# Side-chain replacements in a minibinder against PTS sugar transporter subunit IIA

The starting design was a 64-residue helical minibinder that rested its first and third helices against PTS sugar transporter subunit IIA from Acetobacteraceae. All structures and binding changes were computed, and none was checked by experiment.

Target sequence: METTDLFPTGNALGDLEARNKTELLHALSAEAARRLGLPETEVFEALRSREALGSTGLGKGIALPHARLPGEHQPVALLARLRRPIDFEAKDDEAVDLVLAVLWPDEEAEGFLPALSGVCRALRDPQVPRRMRRAETPEAALTVLREALSQGGGPVPDPA

Starting binder sequence: MTKKERELKLEALLFKNMNKVYNEPDPSYEKVREYVLEDWKENAKEFTEEEVEKGLDEFLKYYQ

Along binder helix 1, Glu7 and Glu11 formed salt bridges with target Arg68, Phe15 lay against target Thr56, Leu64 and His66, and Met18 met target Ser117 and Cys120. From binder helix 3, Phe59, Tyr62 and Tyr63 lined the helical stretch between target Leu113 and Arg121.

Each step was made from, and compared with, the best design so far, called the baseline. Residues belong to the binder unless marked as the target's.

## Step 1: Glu11→Arg and Phe15→Tyr

Predicted affinity after Glu11→Arg and Phe15→Tyr was greatly reduced. The binder adopted a different pose, with Tyr15 against target Arg50 and Leu53. The salt bridge from position 11 to target Arg68 disappeared, and repulsion between the arginines may have contributed.

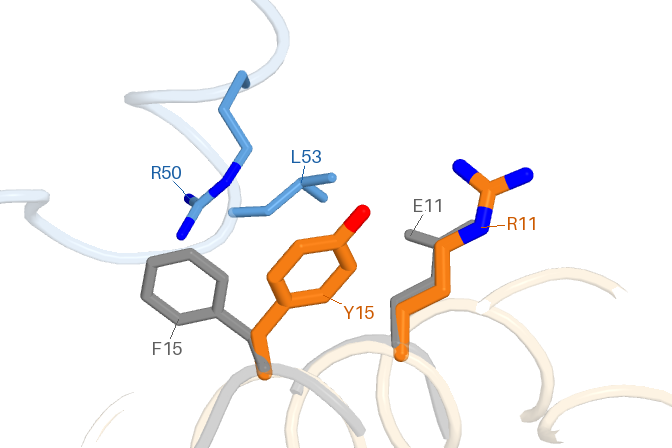
Phe15→Tyr and Glu11→Arg near target Arg50 and Leu53, with the old binder laid onto the new pose (old side chains gray, new orange, target residues blue). The close-ups each come from a single predicted structure, whose polar contacts are dashed; some don't hold up in repeat predictions, and the text doesn't count them.

## Step 2: Glu11→Tyr, Leu14→Trp and Tyr63→Trp

With Glu11→Tyr, Leu14→Trp and Tyr63→Trp, modelled affinity appeared far lower than the baseline's. Tyr11 offered target Arg68 a hydrogen bond instead of a salt bridge, and Trp63 only grazed the surface. Trp14 covered target Leu113, Leu116 and Ser117 while Phe59 lost its hold there, suggesting competition for space.

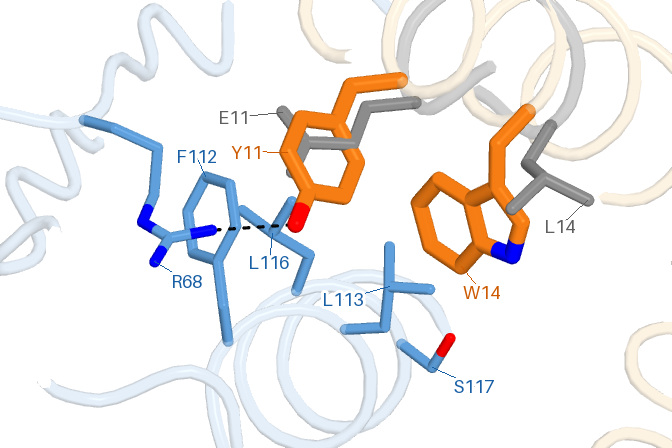
Glu11→Tyr and Leu14→Trp beside target Arg68, Phe112, Leu113 and Ser117.

## Step 3: Phe15→Ile, Glu58→Leu and Tyr63→Gln

Introduced into the baseline, Phe15→Ile, Glu58→Leu and Tyr63→Gln severely impaired predicted binding. No reliable pose emerged, so the new contacts were unknown, although removing two aromatic rings from the interface was a plausible cause.

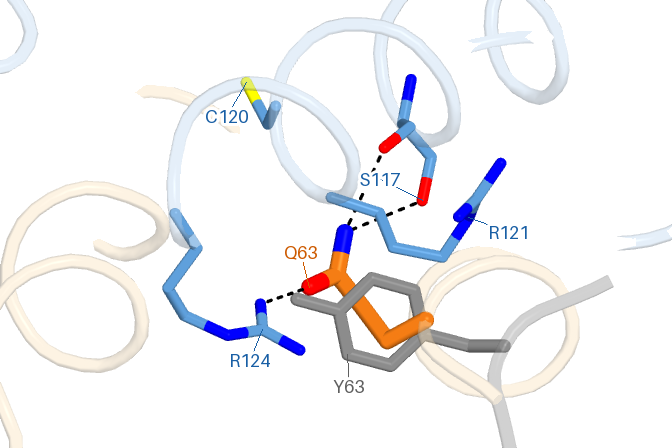
Tyr63→Gln with target Ser117, Cys120, Arg121 and Arg124.

## Step 4: Leu14→Tyr and Tyr22→Met

Engagement with the target was predicted to strengthen with Leu14→Tyr and Tyr22→Met, and this variant became the baseline. Tyr14 kept the contact with target Leu113. Met22 gave up a hydrogen bond to the backbone of target Leu123 and settled against target Cys120 and Arg124, where a flexible chain may have fitted better. Phe15 also reached target Leu58.

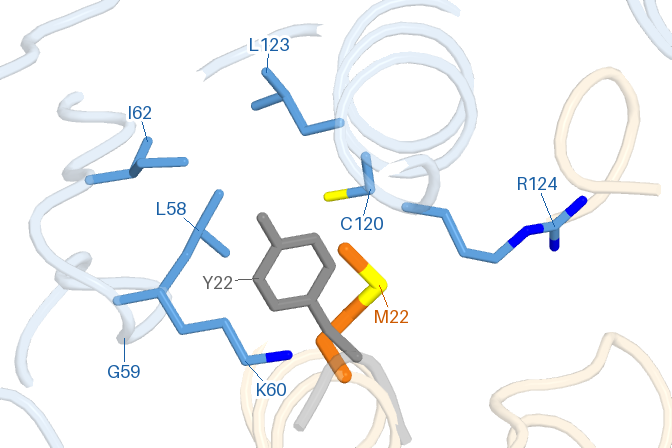
Tyr22→Met among target Leu58, Cys120, Leu123 and Arg124.

## Step 5: Asn19→Ser, Asn23→Ile and Tyr63→Phe

The variant with Asn19→Ser, Asn23→Ile and Tyr63→Phe was expected to bind more tightly, and all three replacements were carried forward. Both asparagines had hydrogen-bonded to a target loop's backbone. Instead, Ser19 rested on target Leu58 and Ile23 on target Gly59, Lys91 and Asp92, so added packing may have outweighed the lost bonds. Phe63 retained most of the tyrosine's contacts.

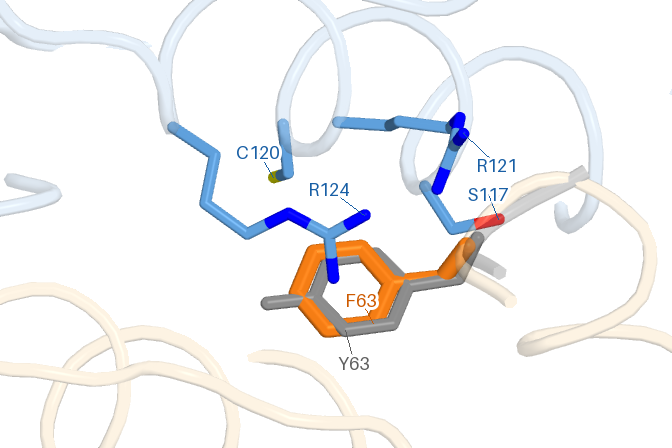
Tyr63→Phe beside target Ser117, Cys120, Arg121 and Arg124.

## Step 6: Lys4→Tyr and Glu58→Leu

Computed affinity after Lys4→Tyr and Glu58→Leu was reduced. Tyr4 still touched target Asp106 but could not form a salt bridge. Binder Leu58 reached target Leu113 while Phe59 lost that contact, so the new packing may merely have displaced the old.

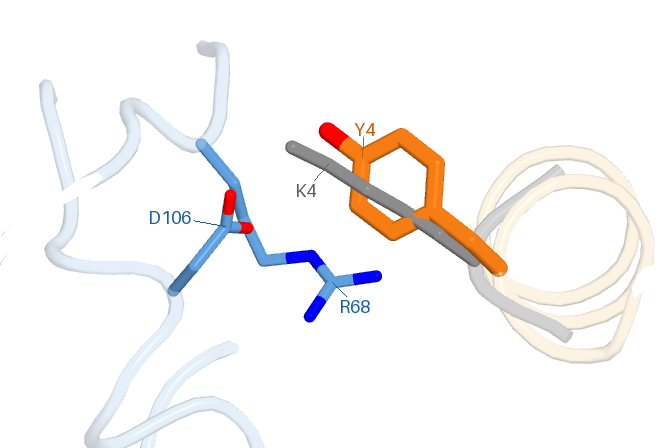
Lys4→Tyr near target Arg68 and Asp106.

## Step 7: Glu7→Asp and Lys20→Arg

With Glu7→Asp and Lys20→Arg, predicted affinity was far below the baseline's. Both replacements preserved charge, and Arg20 stayed against target Lys91. Asp7, however, lost the salt bridge to target Arg68, probably because it was too short to reach.

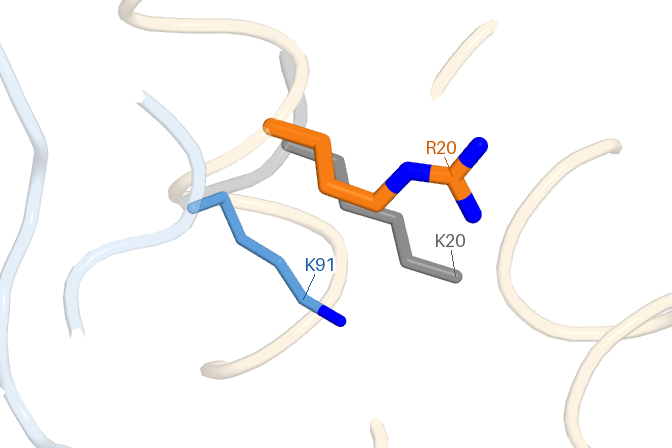
Lys20→Arg beside target Lys91.

## Step 8: Lys4→Tyr and Met18→Leu

Placed in the baseline, Lys4→Tyr and Met18→Leu left modelled binding about the same and were not retained. Tyr4 lay on target Arg68 rather than Asp106, and Leu18 kept target Cys120 but not Ser117. New packing of Leu8 and Lys9 against target Leu53 may have offset the losses.

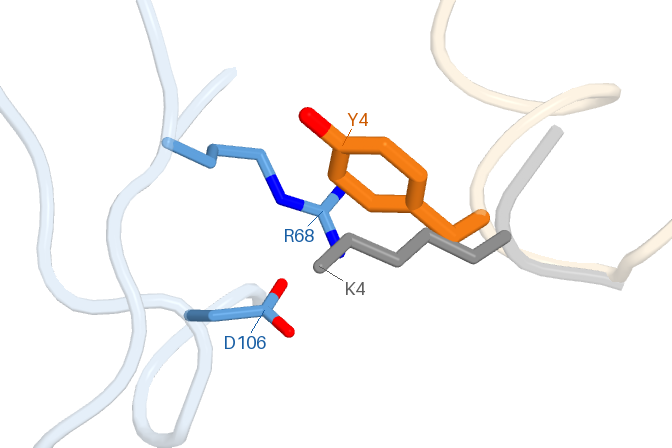
Lys4→Tyr with target Arg68 and Asp106.

## Step 9: Lys4→Tyr, Pro27→Ala and Tyr62→Pro

Predicted engagement remained roughly steady with Lys4→Tyr, Pro27→Ala and Tyr62→Pro, so the baseline stood. Pro62 touched target Gly118 as well as Pro114, and the Ala27 backbone hydrogen-bonded to target Arg124. These gains perhaps balanced losses that included the salt bridge to target Asp106.

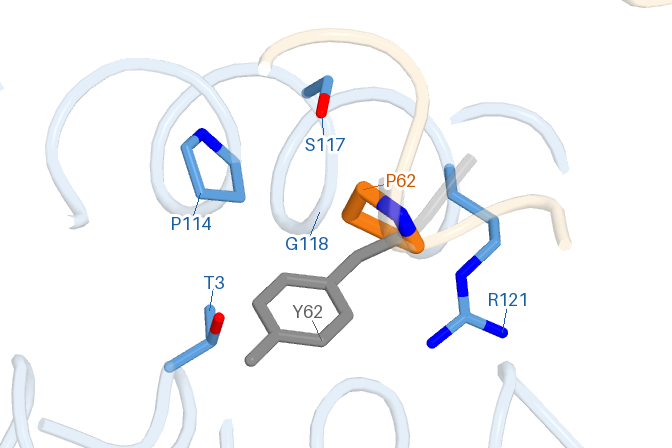
Tyr62→Pro near target Pro114, Ser117, Gly118 and Arg121.

## Step 10: Ala12→Asp and Met18→Leu

The variant with Ala12→Asp and Met18→Leu was expected to bind less tightly than the baseline. Leu18 kept the methionine's partners, and Asp12 gained a salt bridge to target Arg50. Placing a charge against nonpolar target Leu53 may have cost more than the bridge returned.

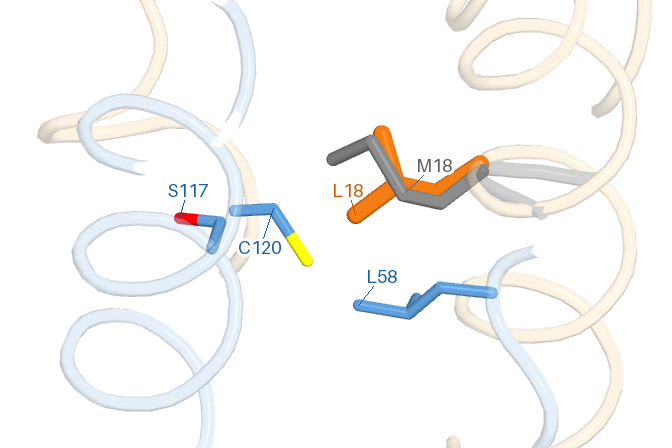
Met18→Leu among target Leu58, Ser117 and Cys120.

## Step 11: Phe15→Ala, Ser19→Ile and Leu60→Phe

Predicted affinity after Phe15→Ala, Ser19→Ile and Leu60→Phe fell sharply. Ala15 hardly reached the target, Phe60 made no lasting contact, and the pose shifted, separating Glu7 from target Arg68. Ile19 reached target His66 but apparently could not substitute for the missing ring.

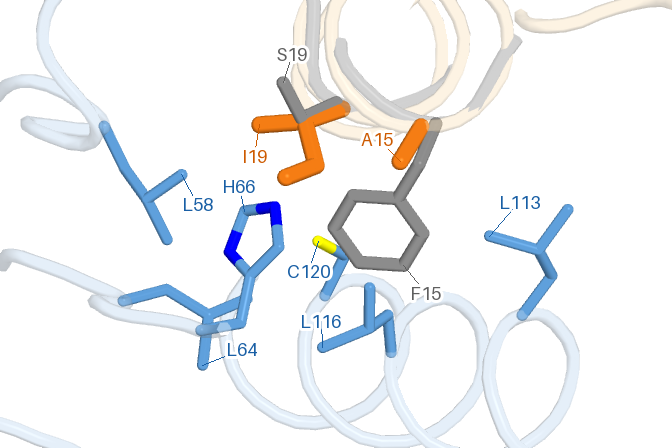
Phe15→Ala and Ser19→Ile near target Leu58, Leu64 and His66, with the old binder laid onto the new pose.

## Step 12: Leu8→Ile, Phe59→Leu and Phe63→Tyr

With Leu8→Ile, Phe59→Leu and Phe63→Tyr, computed affinity appeared lower than the baseline's. Position 8 remained marginal, and Leu59 kept the phenylalanine's partners with a smaller surface. Tyr63 lost target Cys120 and a backbone hydrogen bond to target Arg124, suggesting a looser end to helix 3.

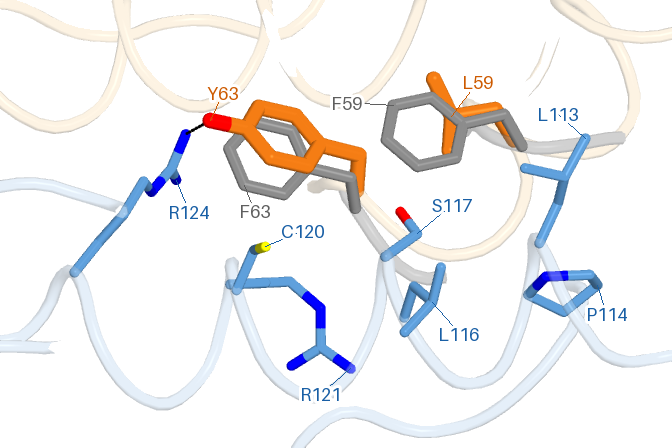
Phe63→Tyr and Phe59→Leu along target Leu113, Ser117, Cys120 and Arg124.

## Step 13: Glu11→Ser and Glu58→Lys

Swapped into the baseline, Glu11→Ser and Glu58→Lys did not appreciably alter predicted binding and were not kept. Ser11 gave up most of the packing against target Phe112 and Leu113. Lys58 exchanged contact with target Pro114 for a salt bridge to target Glu110, which may have compensated.

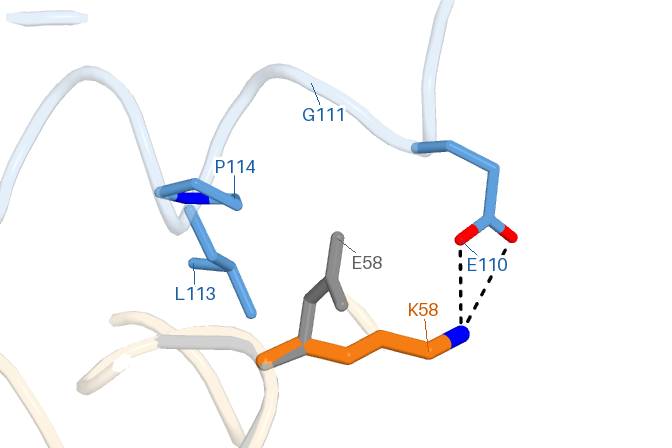
Glu58→Lys near target Glu110, Leu113 and Pro114.

## Step 14: Leu8→Asn, Glu58→Asp and Phe59→Leu

Modelled engagement weakened with Leu8→Asn, Glu58→Asp and Phe59→Leu. Asn8 remained peripheral, and Asp58 only brushed target Pro114. Leu59 kept its backbone hydrogen bond but no longer packed against target Leu113 and Ser117, so the smaller side chains probably left this patch less well covered.

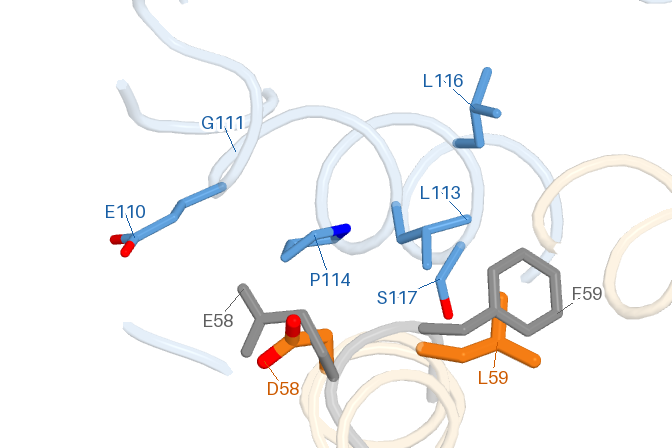
Phe59→Leu and Glu58→Asp beside target Leu113, Pro114 and Ser117.

## Step 15: Met18→Lys and Phe59→Tyr

The variant with Met18→Lys and Phe59→Tyr was expected to bind much less tightly than the baseline. Lys18 lost contact with target Ser117 and Cys120, consistent with a charge being unwelcome where methionine and leucine had fitted. Tyr59 held target Leu113 but lost both packing and the backbone hydrogen bond at target Ser117.

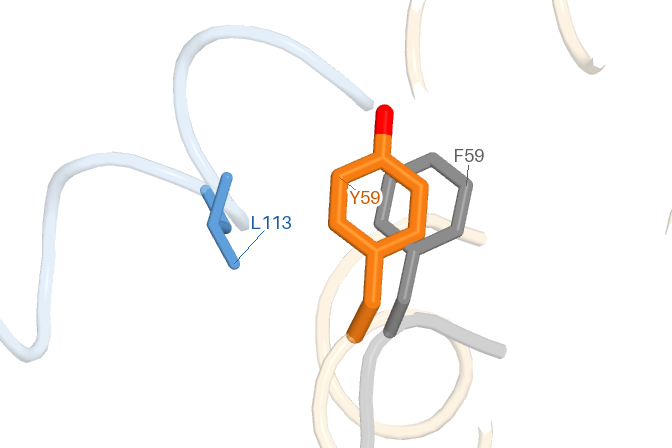
Phe59→Tyr beside target Leu113, with the old binder laid onto the new pose.

## Step 16: Ala12→Ser, Glu24→Lys and Phe59→Ile

Computed affinity after Ala12→Ser, Glu24→Lys and Phe59→Ile dropped steeply. Ser12 stayed on target Leu53, and Lys24, in a loop, made no stable contact. Ile59 touched target Leu113 but lost its hold on target Ser117, perhaps because its branched shape poorly imitated a flat ring.

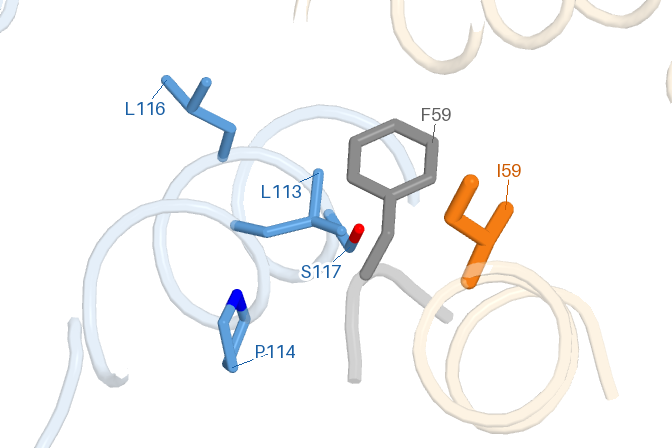
Phe59→Ile near target Leu113, Pro114, Leu116 and Ser117.

## Step 17: Glu11→Arg, Gly55→Leu and Gln64→Tyr

Added to the baseline, Glu11→Arg, Gly55→Leu and Gln64→Tyr badly impaired predicted binding. The binder could not be placed with confidence, so no contacts explained the result. Positive charge near target Arg68 and added bulk near target Leu113 were both possible causes.

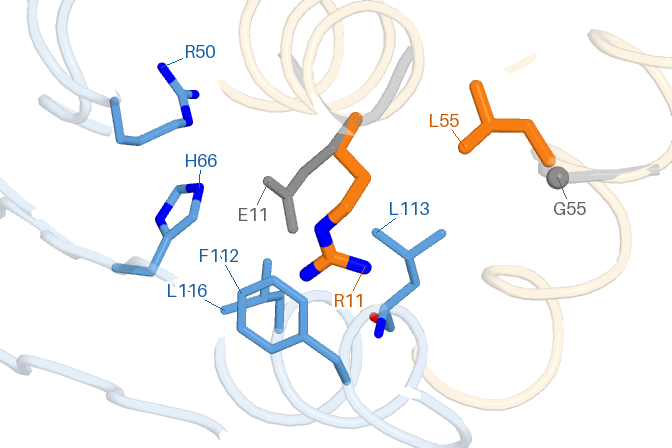
Glu11→Arg and Gly55→Leu near target His66, Phe112 and Leu113, with the variant laid onto the earlier design's pose.

## Step 18: Lys4→Tyr, Glu58→Leu and Tyr62→Pro

Engagement was predicted to strengthen with Lys4→Tyr, Glu58→Leu and Tyr62→Pro, and this variant became the baseline. Tyr4 lay on target Arg68, and binder Leu58 on target Leu113. Pro62 nestled against target Pro114, Ser117, Gly118 and Arg121, with a backbone hydrogen bond to the last. Only the proline distinguished this variant from that of step 6, so it made the difference in this background, perhaps because its compact ring let the helices approach closely. Step 9 suggested that the benefit depended on the accompanying residues.

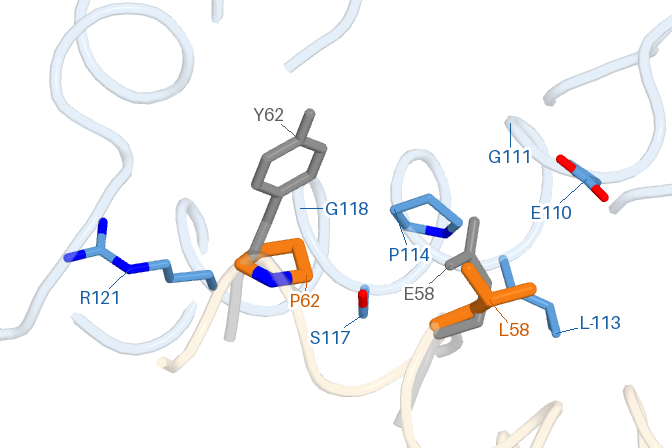
Tyr62→Pro and Glu58→Leu along target Leu113, Pro114, Ser117, Gly118 and Arg121.

## Step 19: Lys9→Arg and Phe15→Arg

The variant with Lys9→Arg and Phe15→Arg was expected to bind far less tightly than the baseline. Arg9 stayed on target Leu53. Arg15 hydrogen-bonded to the backbone of target Ser55 and Gly57, but left target Leu64 and His66 and approached target Arg50. Lost packing and charge repulsion probably outweighed the new bonds.

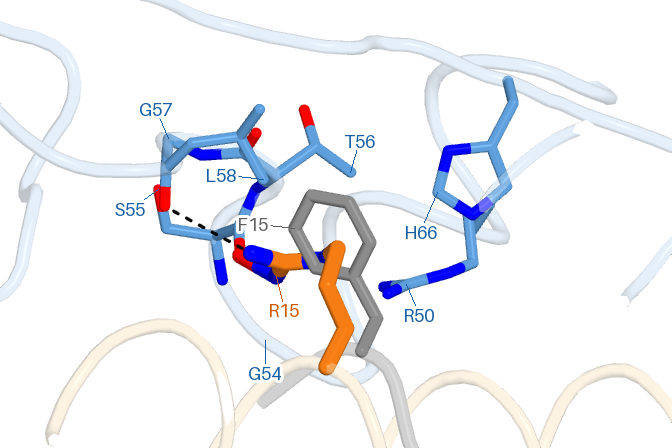
Phe15→Arg among target Arg50, Ser55, Thr56, Gly57 and Leu58.

## The final design

The best design was that of step 18, with predicted binding far better than at the start. It carried Lys4→Tyr, Leu14→Tyr, Asn19→Ser, Tyr22→Met, Asn23→Ile, Glu58→Leu, Tyr62→Pro and Tyr63→Phe, and its interface was modelled with confidence.

Final binder sequence: MTKYERELKLEALYFKNMSKVMIEPDPSYEKVREYVLEDWKENAKEFTEEEVEKGLDLFLKPFQ

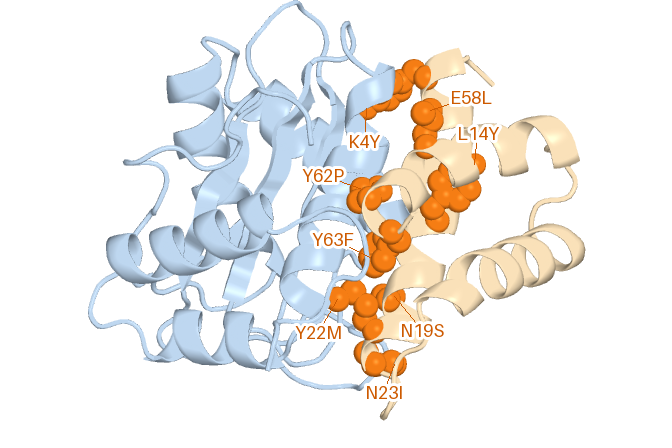
The whole final complex, with the target pale blue, the binder pale orange and side chains that differ from the start as orange spheres.

## What the target wants from a binder

The predictions favored phenylalanine at position 15, against target Thr56, Leu58, Leu64 and His66, and at position 59, against target Leu113 and Ser117. Every variant that replaced either fared worse, although each also carried other replacements. They also favored a full-length glutamate at 7 to reach target Arg68, alanine at 12 and a nonpolar chain at 18. Glutamate suited position 11, though serine was tolerated alongside Lys58.

Around this core, predicted gains came from groups of uncharged side chains: Tyr14 with Met22, Ser19 with Ile23 and Phe63, and a compact Pro62 with Tyr4 and Leu58. The predictions argued against arginine or tyrosine at 11, charge at 12, 15 or 18, and tryptophan at 14. New hydrogen bonds and salt bridges did not rescue variants that placed charge against the target's nonpolar patches.